# Design review: a minibinder against ribosomal protein uL24

The binder covers a mixed surface on large ribosomal subunit protein uL24 from Latilactobacillus sakei subsp. sakei. A largely nonpolar patch, formed by the target's N-terminus and nearby strands, adjoins a short polar helix and loops bearing charged side chains.

Target sequence: MFVKTGDKVKVISGKDKGKEGTIIKAMPKEGRVVVEGINTIKKHVKPNAQNPNGGIVDTEASIDASNVMLIDPSNNEATRVGYKVVDGKKVRVSKKTGESIDK

Starting binder, 75 residues: GLSEDDQVLLRILLRMARRYKKAKKEGKKERAEILENYMEMIGRELKDPKRVLEELIKEFPEAKEEIEEIIKRLQ

The predicted pose of the binder on its target:
Amino acid sequence: MFVKTGDKVKVISGKDKGKEGTIIKAMPKEGRVVVEGINTIKKHVKPNAQNPNGGIVDTEASIDASNVMLIDPSNNEATRVGYKVVDGKKVRVSKKTGESIDK
Amino acid sequence: GLSEDDQVLLRILLRMARRYKKAKKEGKKERAEILENYMEMIGRELKDPKRVLEELIKEFPEAKEEIEEIIKRLQ
């Protein structure tokens, strides 16, 4: 998948369009991501050690990975992502700059 | 049959292709380019891209030529 946990992304479609956030969970088998502060929902939880009385908590639900663009950390700009083979391994590159996104 | 990995990727590709068609119909050229790029990147991970292409064409026969062009860029 073109994004991974820890990437900064911009939401480009849907109700959160224009917002930015960091991916906190990548779900490659579903093609979805969870982004901090994005698509927040209310979830009912049963009583447990962290919430002894239970109740409603706010949590981020996943969004389709196609609804985000990677923000290149080198210039803080949203970019399309390509792959380049370096030493027999695929590395992510910015299609705007041609430079590797991964160090 | 398709591998499990390719079956997962095919479901994602089908979802992207529907969004691509909608973006093209609505004249959203930048959105369509982003979706095309995403489909190309998924396609590079396929174990059997020819078989997956056939399945995509079954769902979107009106887009056969566009889908084939996208897959050609993978080779």
């Amino acid at each position: 998948m073109f994004v991974k946990t820890g990437d900064k992304v911009k939401v480009i479609s849907g109700k959160d369009k224009g917002k930015e956030g960091t991916i906190i969970k990548a779900m490659p088998k579903e093609g979805r991501v969870v982004v901090e502060g994005i698509n927040t929902i209310k979830k009912h939880v049963k009583p447990n050690a962290q919430n002894p009385n239970g109740g409603i908590v706010d949590t981020e639900a996943s969004i389709d990975a196609s609804n985000v663009m990677l923000i290149d950390p080198s210039n803080n700009e949203a970019t399309r992502v390509g792959y380049k083979v370096v030493d027999g391994k695929k590395v992510r590159v910015s299609k705007k700059t041609g430079e590797s996104i991964d160090k | 049959g398709l591998s499990e990995d390719d079956q997962v990727l095919l479901r994602i590709l089908l979802r992207m292709a529907r969004r691509y068609k909608k973006a093209k119909k609505e004249g959203k050229k930048e959105r369509a380019e982003i979706l095309e790029n995403y489909m190309e990147m998924i396609g590079r991970e396929l174990k059997d891209p020819k078989r997956v292409l056939e399945e995509l064409i079954k769902e979107f026969p009106e887009a056969k030529e566009e889908i084939e062009e996208i897959i050609k860029r993978l080779q």

Helix 1 of the binder runs across target K29, E30, G31, D64 and S66. Helix 2 covers target F2, I12, A65 to N67, M69 and R80 to Y83. Every structure described here, and every gain or loss, is a computational estimate and not a measurement. Each variant is built on the current lead, initially the starting design, and compared with it.

## I34V+Y38Q

On helix 2, binder I34 rests against target I12 and M69, while Y38 lies on target F2, A65 and S66. The variant with both mutations is predicted to perform worse than the current lead. It has no reliable bound pose. Valine may reach the nonpolar surface less well than isoleucine, but this pair does not separate the two effects.

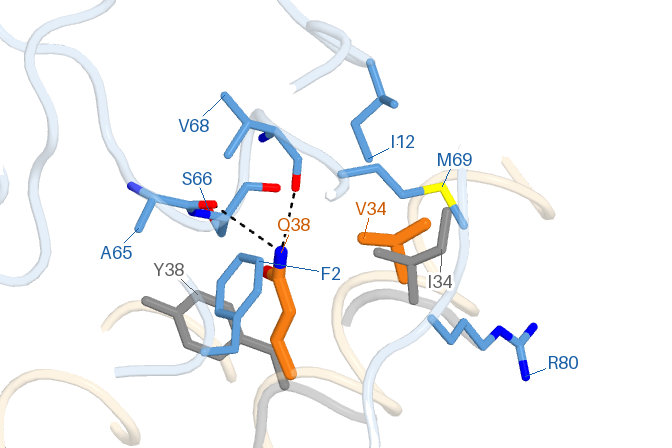
I34V+Y38Q, with old side chains in gray, new ones in orange and target residues, including F2, I12, S66 and M69, in blue. The close-ups each come from a single predicted structure, whose polar contacts are dashed; a bond that most other predictions lack is treated as absent in the text.

## M41A

Binder M41, on helix 2, nestles against target F2, V81, G82 and Y83. Set beside the current lead, M41A comes out worse in the prediction. Its placement on the target is uncertain, and alanine is probably too short to cover the patch that methionine spans.

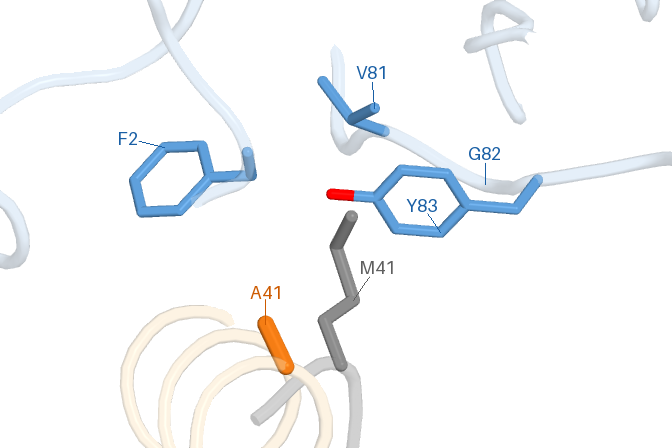
M41A beside target F2, V81, G82 and Y83.

## M16R+E45F

Binder M16, on helix 1, touches target S66, and E45, on helix 2, hydrogen-bonds to the backbone of target M1. The computed outcome of M16R+E45F is a loss of binding. No dependable complex emerges. Either the added charge at position 16 or the loss of a hydrogen-bonding side chain at 45 could be responsible.

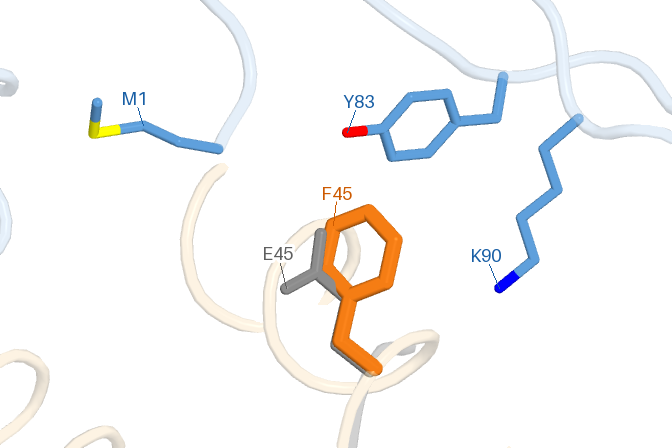
E45F near target M1, Y83 and K90, with the variant overlaid on the earlier design's pose.

## N37R+M41S

On helix 2, binder N37 leans on target R80, one turn from M41 and its patch around target F2. In silico, N37R+M41S should lower affinity. The binding mode is unresolved. Arginine may repel target R80, and serine offers little nonpolar surface, so both mutations are plausible causes.

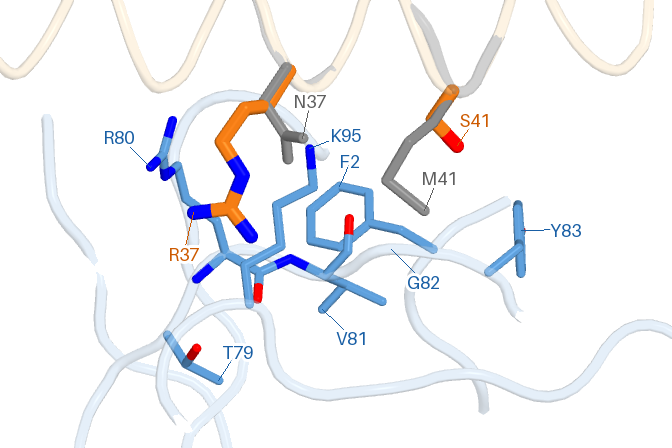
N37R+M41S overlaid on the earlier design's pose, near target F2, R80, V81 and Y83.

## M41E

This variant puts a carboxylate where binder M41 meets target F2, V81, G82 and Y83. Predicted binding deteriorates sharply, and the binder cannot be placed with confidence. The likely cost is stripping water from a charged group to press it against a mostly nonpolar surface.

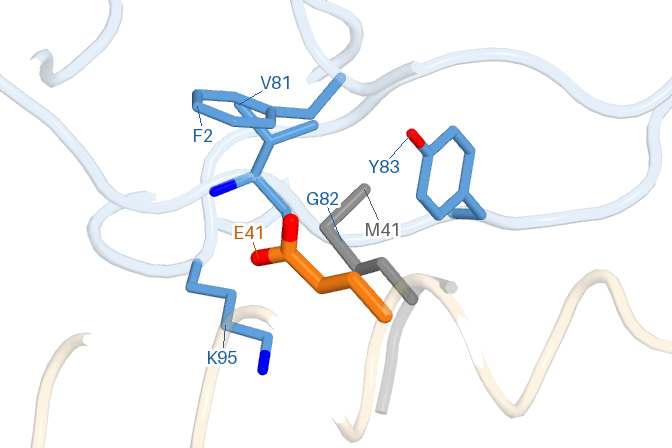
M41E with target F2, V81, G82, Y83 and K95.

## R19P

Binder R19, on helix 1, lies against target D64 and forms a salt bridge with it. The R19P variant is predicted to perform worse than the current lead. It yields no trustworthy pose. Proline cannot make the salt bridge and lacks the backbone NH that a helix relies on, so it may also distort helix 1.

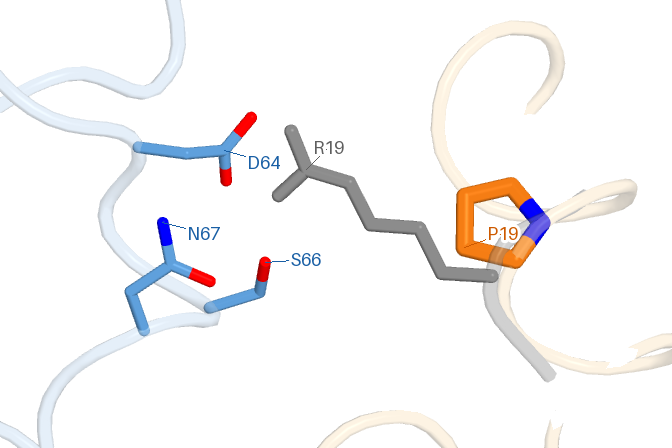
R19P facing target D64, S66 and N67.

## R15F+M41I

Binder R15, on helix 1, hydrogen-bonds to the backbone of target E30 and G31 and pairs with target D64, while M41 covers the patch around target F2. Compared with the current lead, R15F+M41I is computed to be far worse. No clear bound arrangement results. Phenylalanine cannot reproduce arginine's polar bonds, and branched isoleucine may fit less well than flexible methionine, though the share of each is unknown.

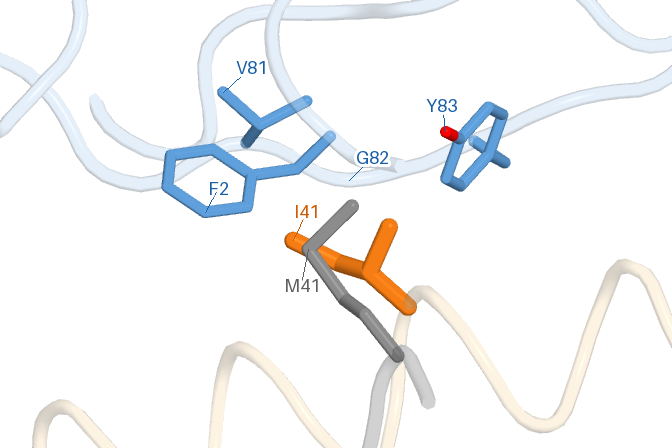
M41I against target F2, V81, G82 and Y83.

## E33D+E40R

Both glutamates sit on helix 2 at the rim of the interface, where binder E33 grazes target R80 and E40 brushes target K95. The expected outcome of E33D+E40R is a large loss of binding. The pose is uncertain, and such light contacts do not explain the size of the drop. Electrostatics may contribute, since one acid is shortened and the other turns positive near basic target residues.

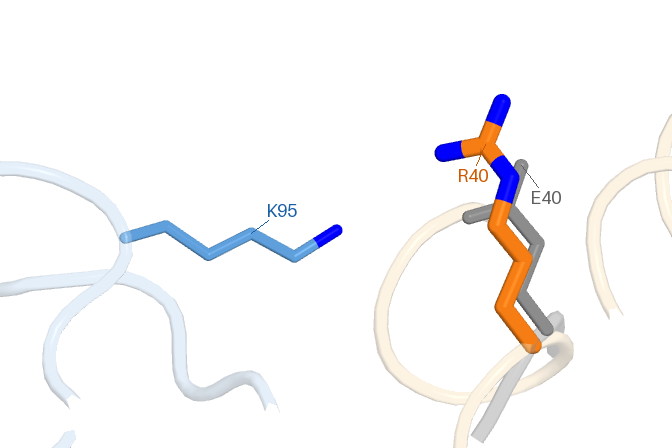
E40R near target K95.

## I12K

Binder I12, on helix 1, sits against the target loop at E30 and G31. In silico, I12K should lower affinity substantially. No convincing complex forms, despite the acidic E30 nearby. This suggests that the position depends on close nonpolar packing more than on charge pairing.

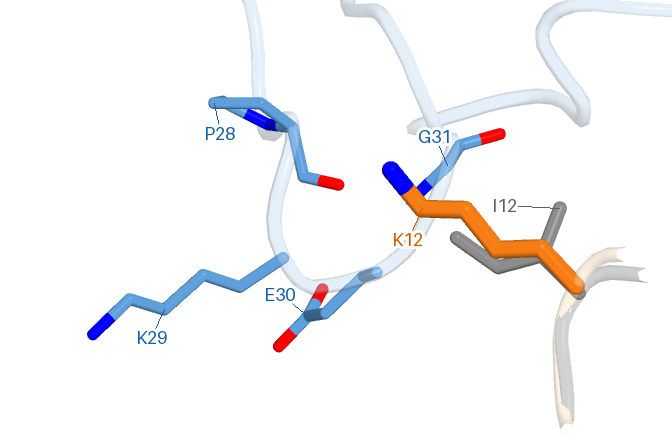
I12K superimposed on the earlier design's pose, beside target P28, K29, E30 and G31.

## R19K

Lysine replaces binder R19, which rests on target D64 and pairs with its charge. Modelled binding improves, and R19K becomes the current lead. K19 keeps the salt bridge without the packing contact. A slimmer side chain may be easier to accommodate here, although the contacts alone do not account for the gain.

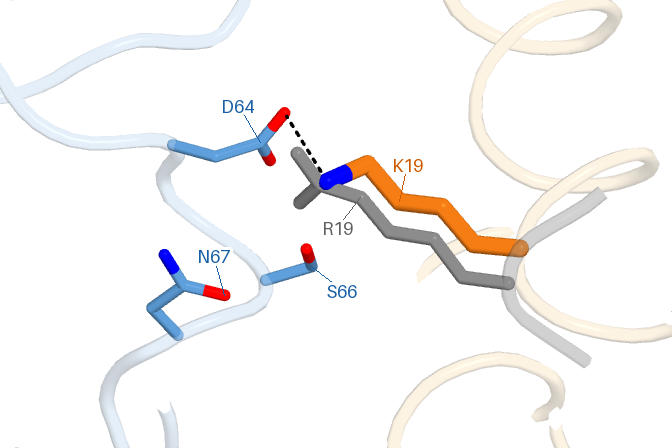
R19K with target D64, S66 and N67.

## M41E+E45K

Binder M41 covers the nonpolar patch, while E45 only skims target Y83 and K90 in the current lead. The M41E+E45K variant is predicted to perform far worse. Its bound position is unresolved. M41E is very costly alone and could explain this result; lysine at 45 does not rescue it, and its own effect is unknown.

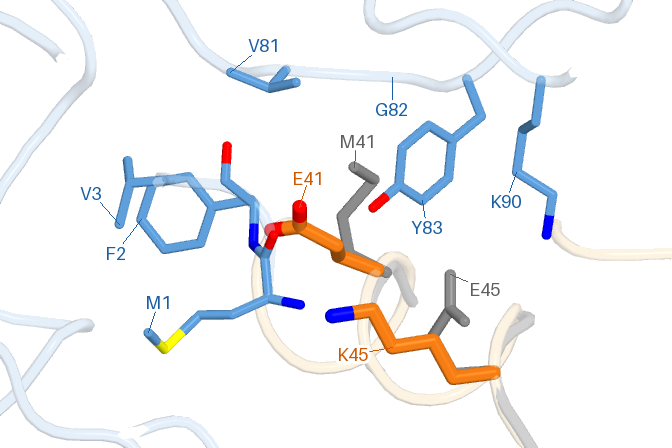
M41E+E45K laid over the earlier design's pose, near target M1, F2, Y83 and K90.

## R31V

Binder R31, on helix 2, hydrogen-bonds to target S66, including its backbone, and to target N67. Relative to the current lead, R31V is computed to be worse. Valine makes only glancing contact with target I12. Binder K19 gains a hydrogen bond to target S66, but this apparently cannot replace arginine's long polar reach.

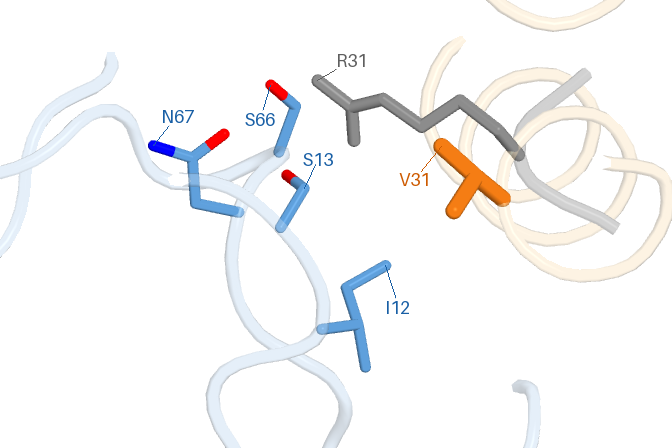
R31V among target I12, S13, S66 and N67.

## Y38Q

Glutamine replaces binder Y38, whose ring lies on target F2, A65 and S66. The predicted outcome of Y38Q is a large gain in binding, and it joins R19K in the current lead.

Q38 still contacts target F2 and S66 and adds a hydrogen bond to the backbone of target V68. Elsewhere, binder M16 reaches target F2, and K19 hydrogen-bonds to target S66 and N67. Binder R31 loses a hydrogen bond to target S66, and E40 loses a salt bridge to target K95.

The narrower amide probably satisfies a backbone group while letting its neighbours settle. This points to I34V as the liability in I34V+Y38Q, although that variant also differs at position 19.

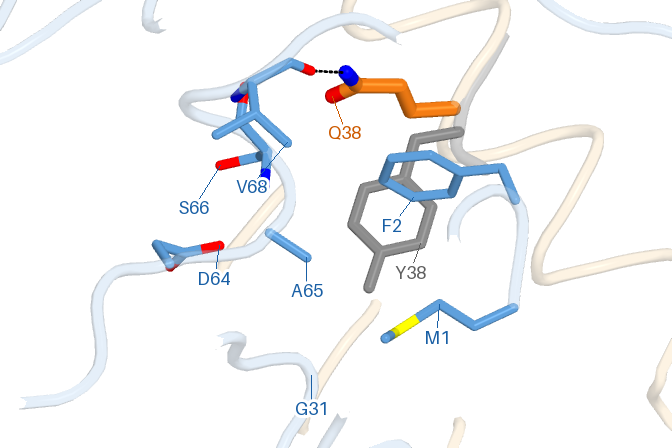
Y38Q surrounded by target residues including F2, A65, S66 and V68.

## I34R

Binder I34 makes nonpolar contact with target I12 and M69. In silico, I34R should lower affinity steeply. There is no reliable pose to inspect, but a long, charged side chain seems a poor match for these hydrophobic partners.

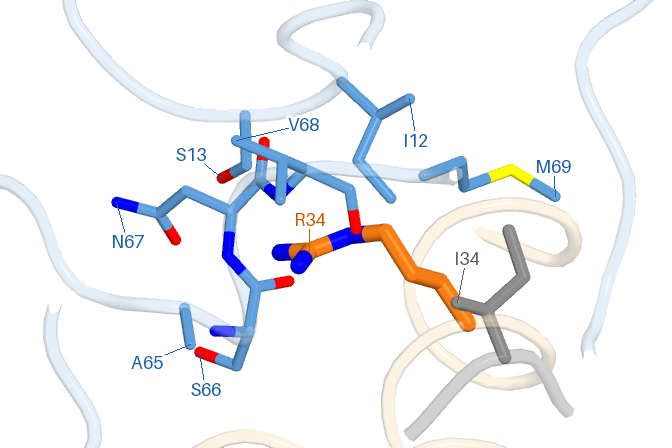
I34R overlaid on the earlier design's pose, near target I12, S13, N67 and M69.

## M16Q

In the current lead, binder M16 touches both target F2 and S66. Predicted binding deteriorates markedly after M16Q, and the binder's placement becomes uncertain. Glutamine is close to methionine in length, so the added polarity is the likelier problem beside the ring of target F2.

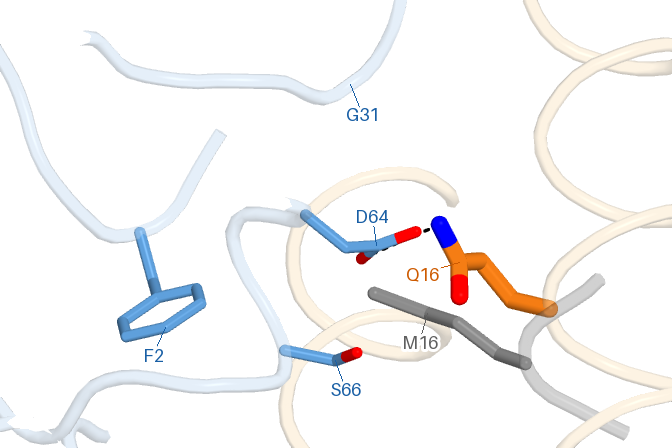
M16Q with target F2, G31, D64 and S66.

## Q38N+R44E

Binder Q38 contacts target F2 and S66 and bonds to the V68 backbone, while R44, further along helix 2, rests on target Y83. The Q38N+R44E variant is predicted to perform far worse than the current lead.

N38 keeps the packing but loses the V68 bond. E44 stays on target Y83 and makes a backbone hydrogen bond with target K90. Binder E40 regains its salt bridge to target K95, and E45 bonds to target Y83. However, binder M16 and I42 lose contact with target F2, and K19 loses its bond to target N67. Asparagine, one methylene shorter, probably cannot reach V68, though R44E may share the blame.

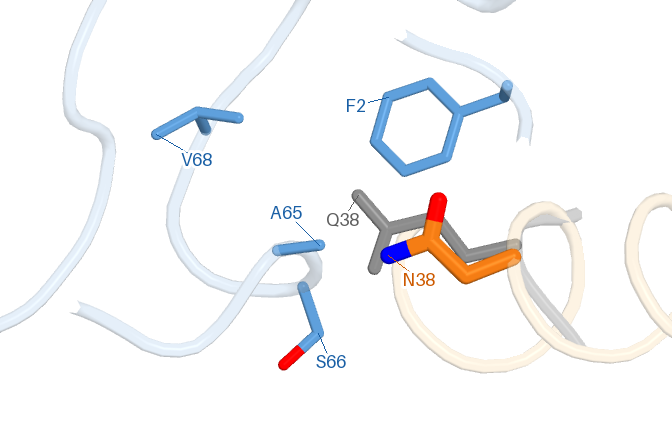
Q38N beside target F2, A65, S66 and V68.

## K19H+E36L

Binder K19 forms a salt bridge with target D64 and hydrogen-bonds to target S66 and N67, whereas E36, on helix 2, has no lasting target contact. Set against the current lead, K19H+E36L is computed to be better, and both mutations are kept.

H19 hydrogen-bonds to target D64, and L36 likewise makes no persistent contact. Binder R31 now touches target S13, while M16 loses target F2. These contacts do not clearly explain the gain. Compact histidine may fit well, or leucine may stabilize helix 2, but neither mutation is tested alone.

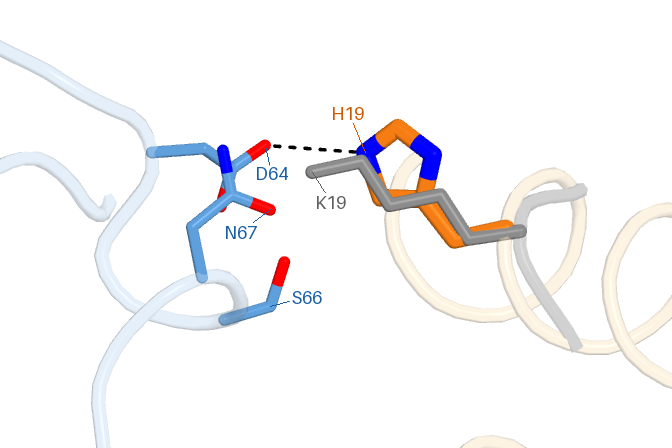
K19H facing target D64, S66 and N67.

## The resulting design: R19H+E36L+Y38Q

The best design overall differs from the start by R19H+E36L+Y38Q. It is predicted to bind far better than the starting binder, and its interface is modelled with confidence.

Final sequence: GLSEDDQVLLRILLRMARHYKKAKKEGKKERAEILLNQMEMIGRELKDPKRVLEELIKEFPEAKEEIEEIIKRLQ

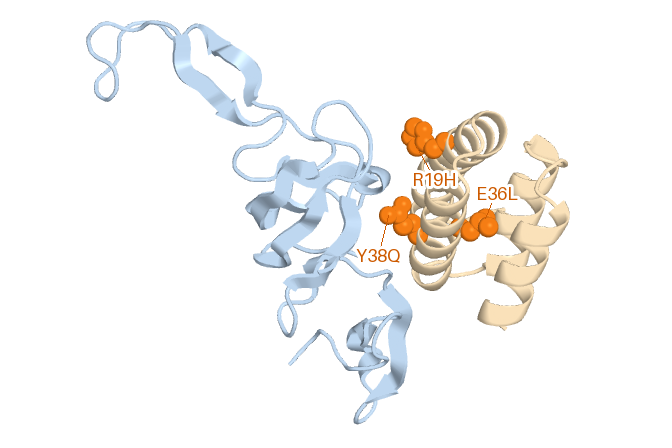
The whole final complex, with the target in pale blue, the binder in pale orange and side chains that differ from the start as orange spheres.

## What this target wants from a binder

On helix 2, the predictions favor methionine at 41 over target F2 and V81 to Y83, and isoleucine at 34 against target I12 and M69. Between them, they favor glutamine at 38, which reaches the target V68 backbone and gives the clearest gain from a single mutation. Arginine at 31 supplies hydrogen bonds to target S66 and N67. Binder N37, I42, R44 and E45 extend this face, though their individual contributions are untested.

On helix 1, the predictions favor nonpolar side chains at 12 and 16 and a polar partner for target D64 at 19. Lysine outranks arginine there, and histidine does better again when accompanied by E36L. Binder R15 links target D64 to the E30 and G31 backbone and looks worth keeping, although it is only changed as part of a pair.

The predictions disfavor charge in the packing positions, as in I12K, I34R and M41E, as well as a polar residue at 16, a small one at 31 or 41, and proline at 19. The paired mutations also suggest caution about shortening Q38 or altering the charged rim residues E33, E40 and R44.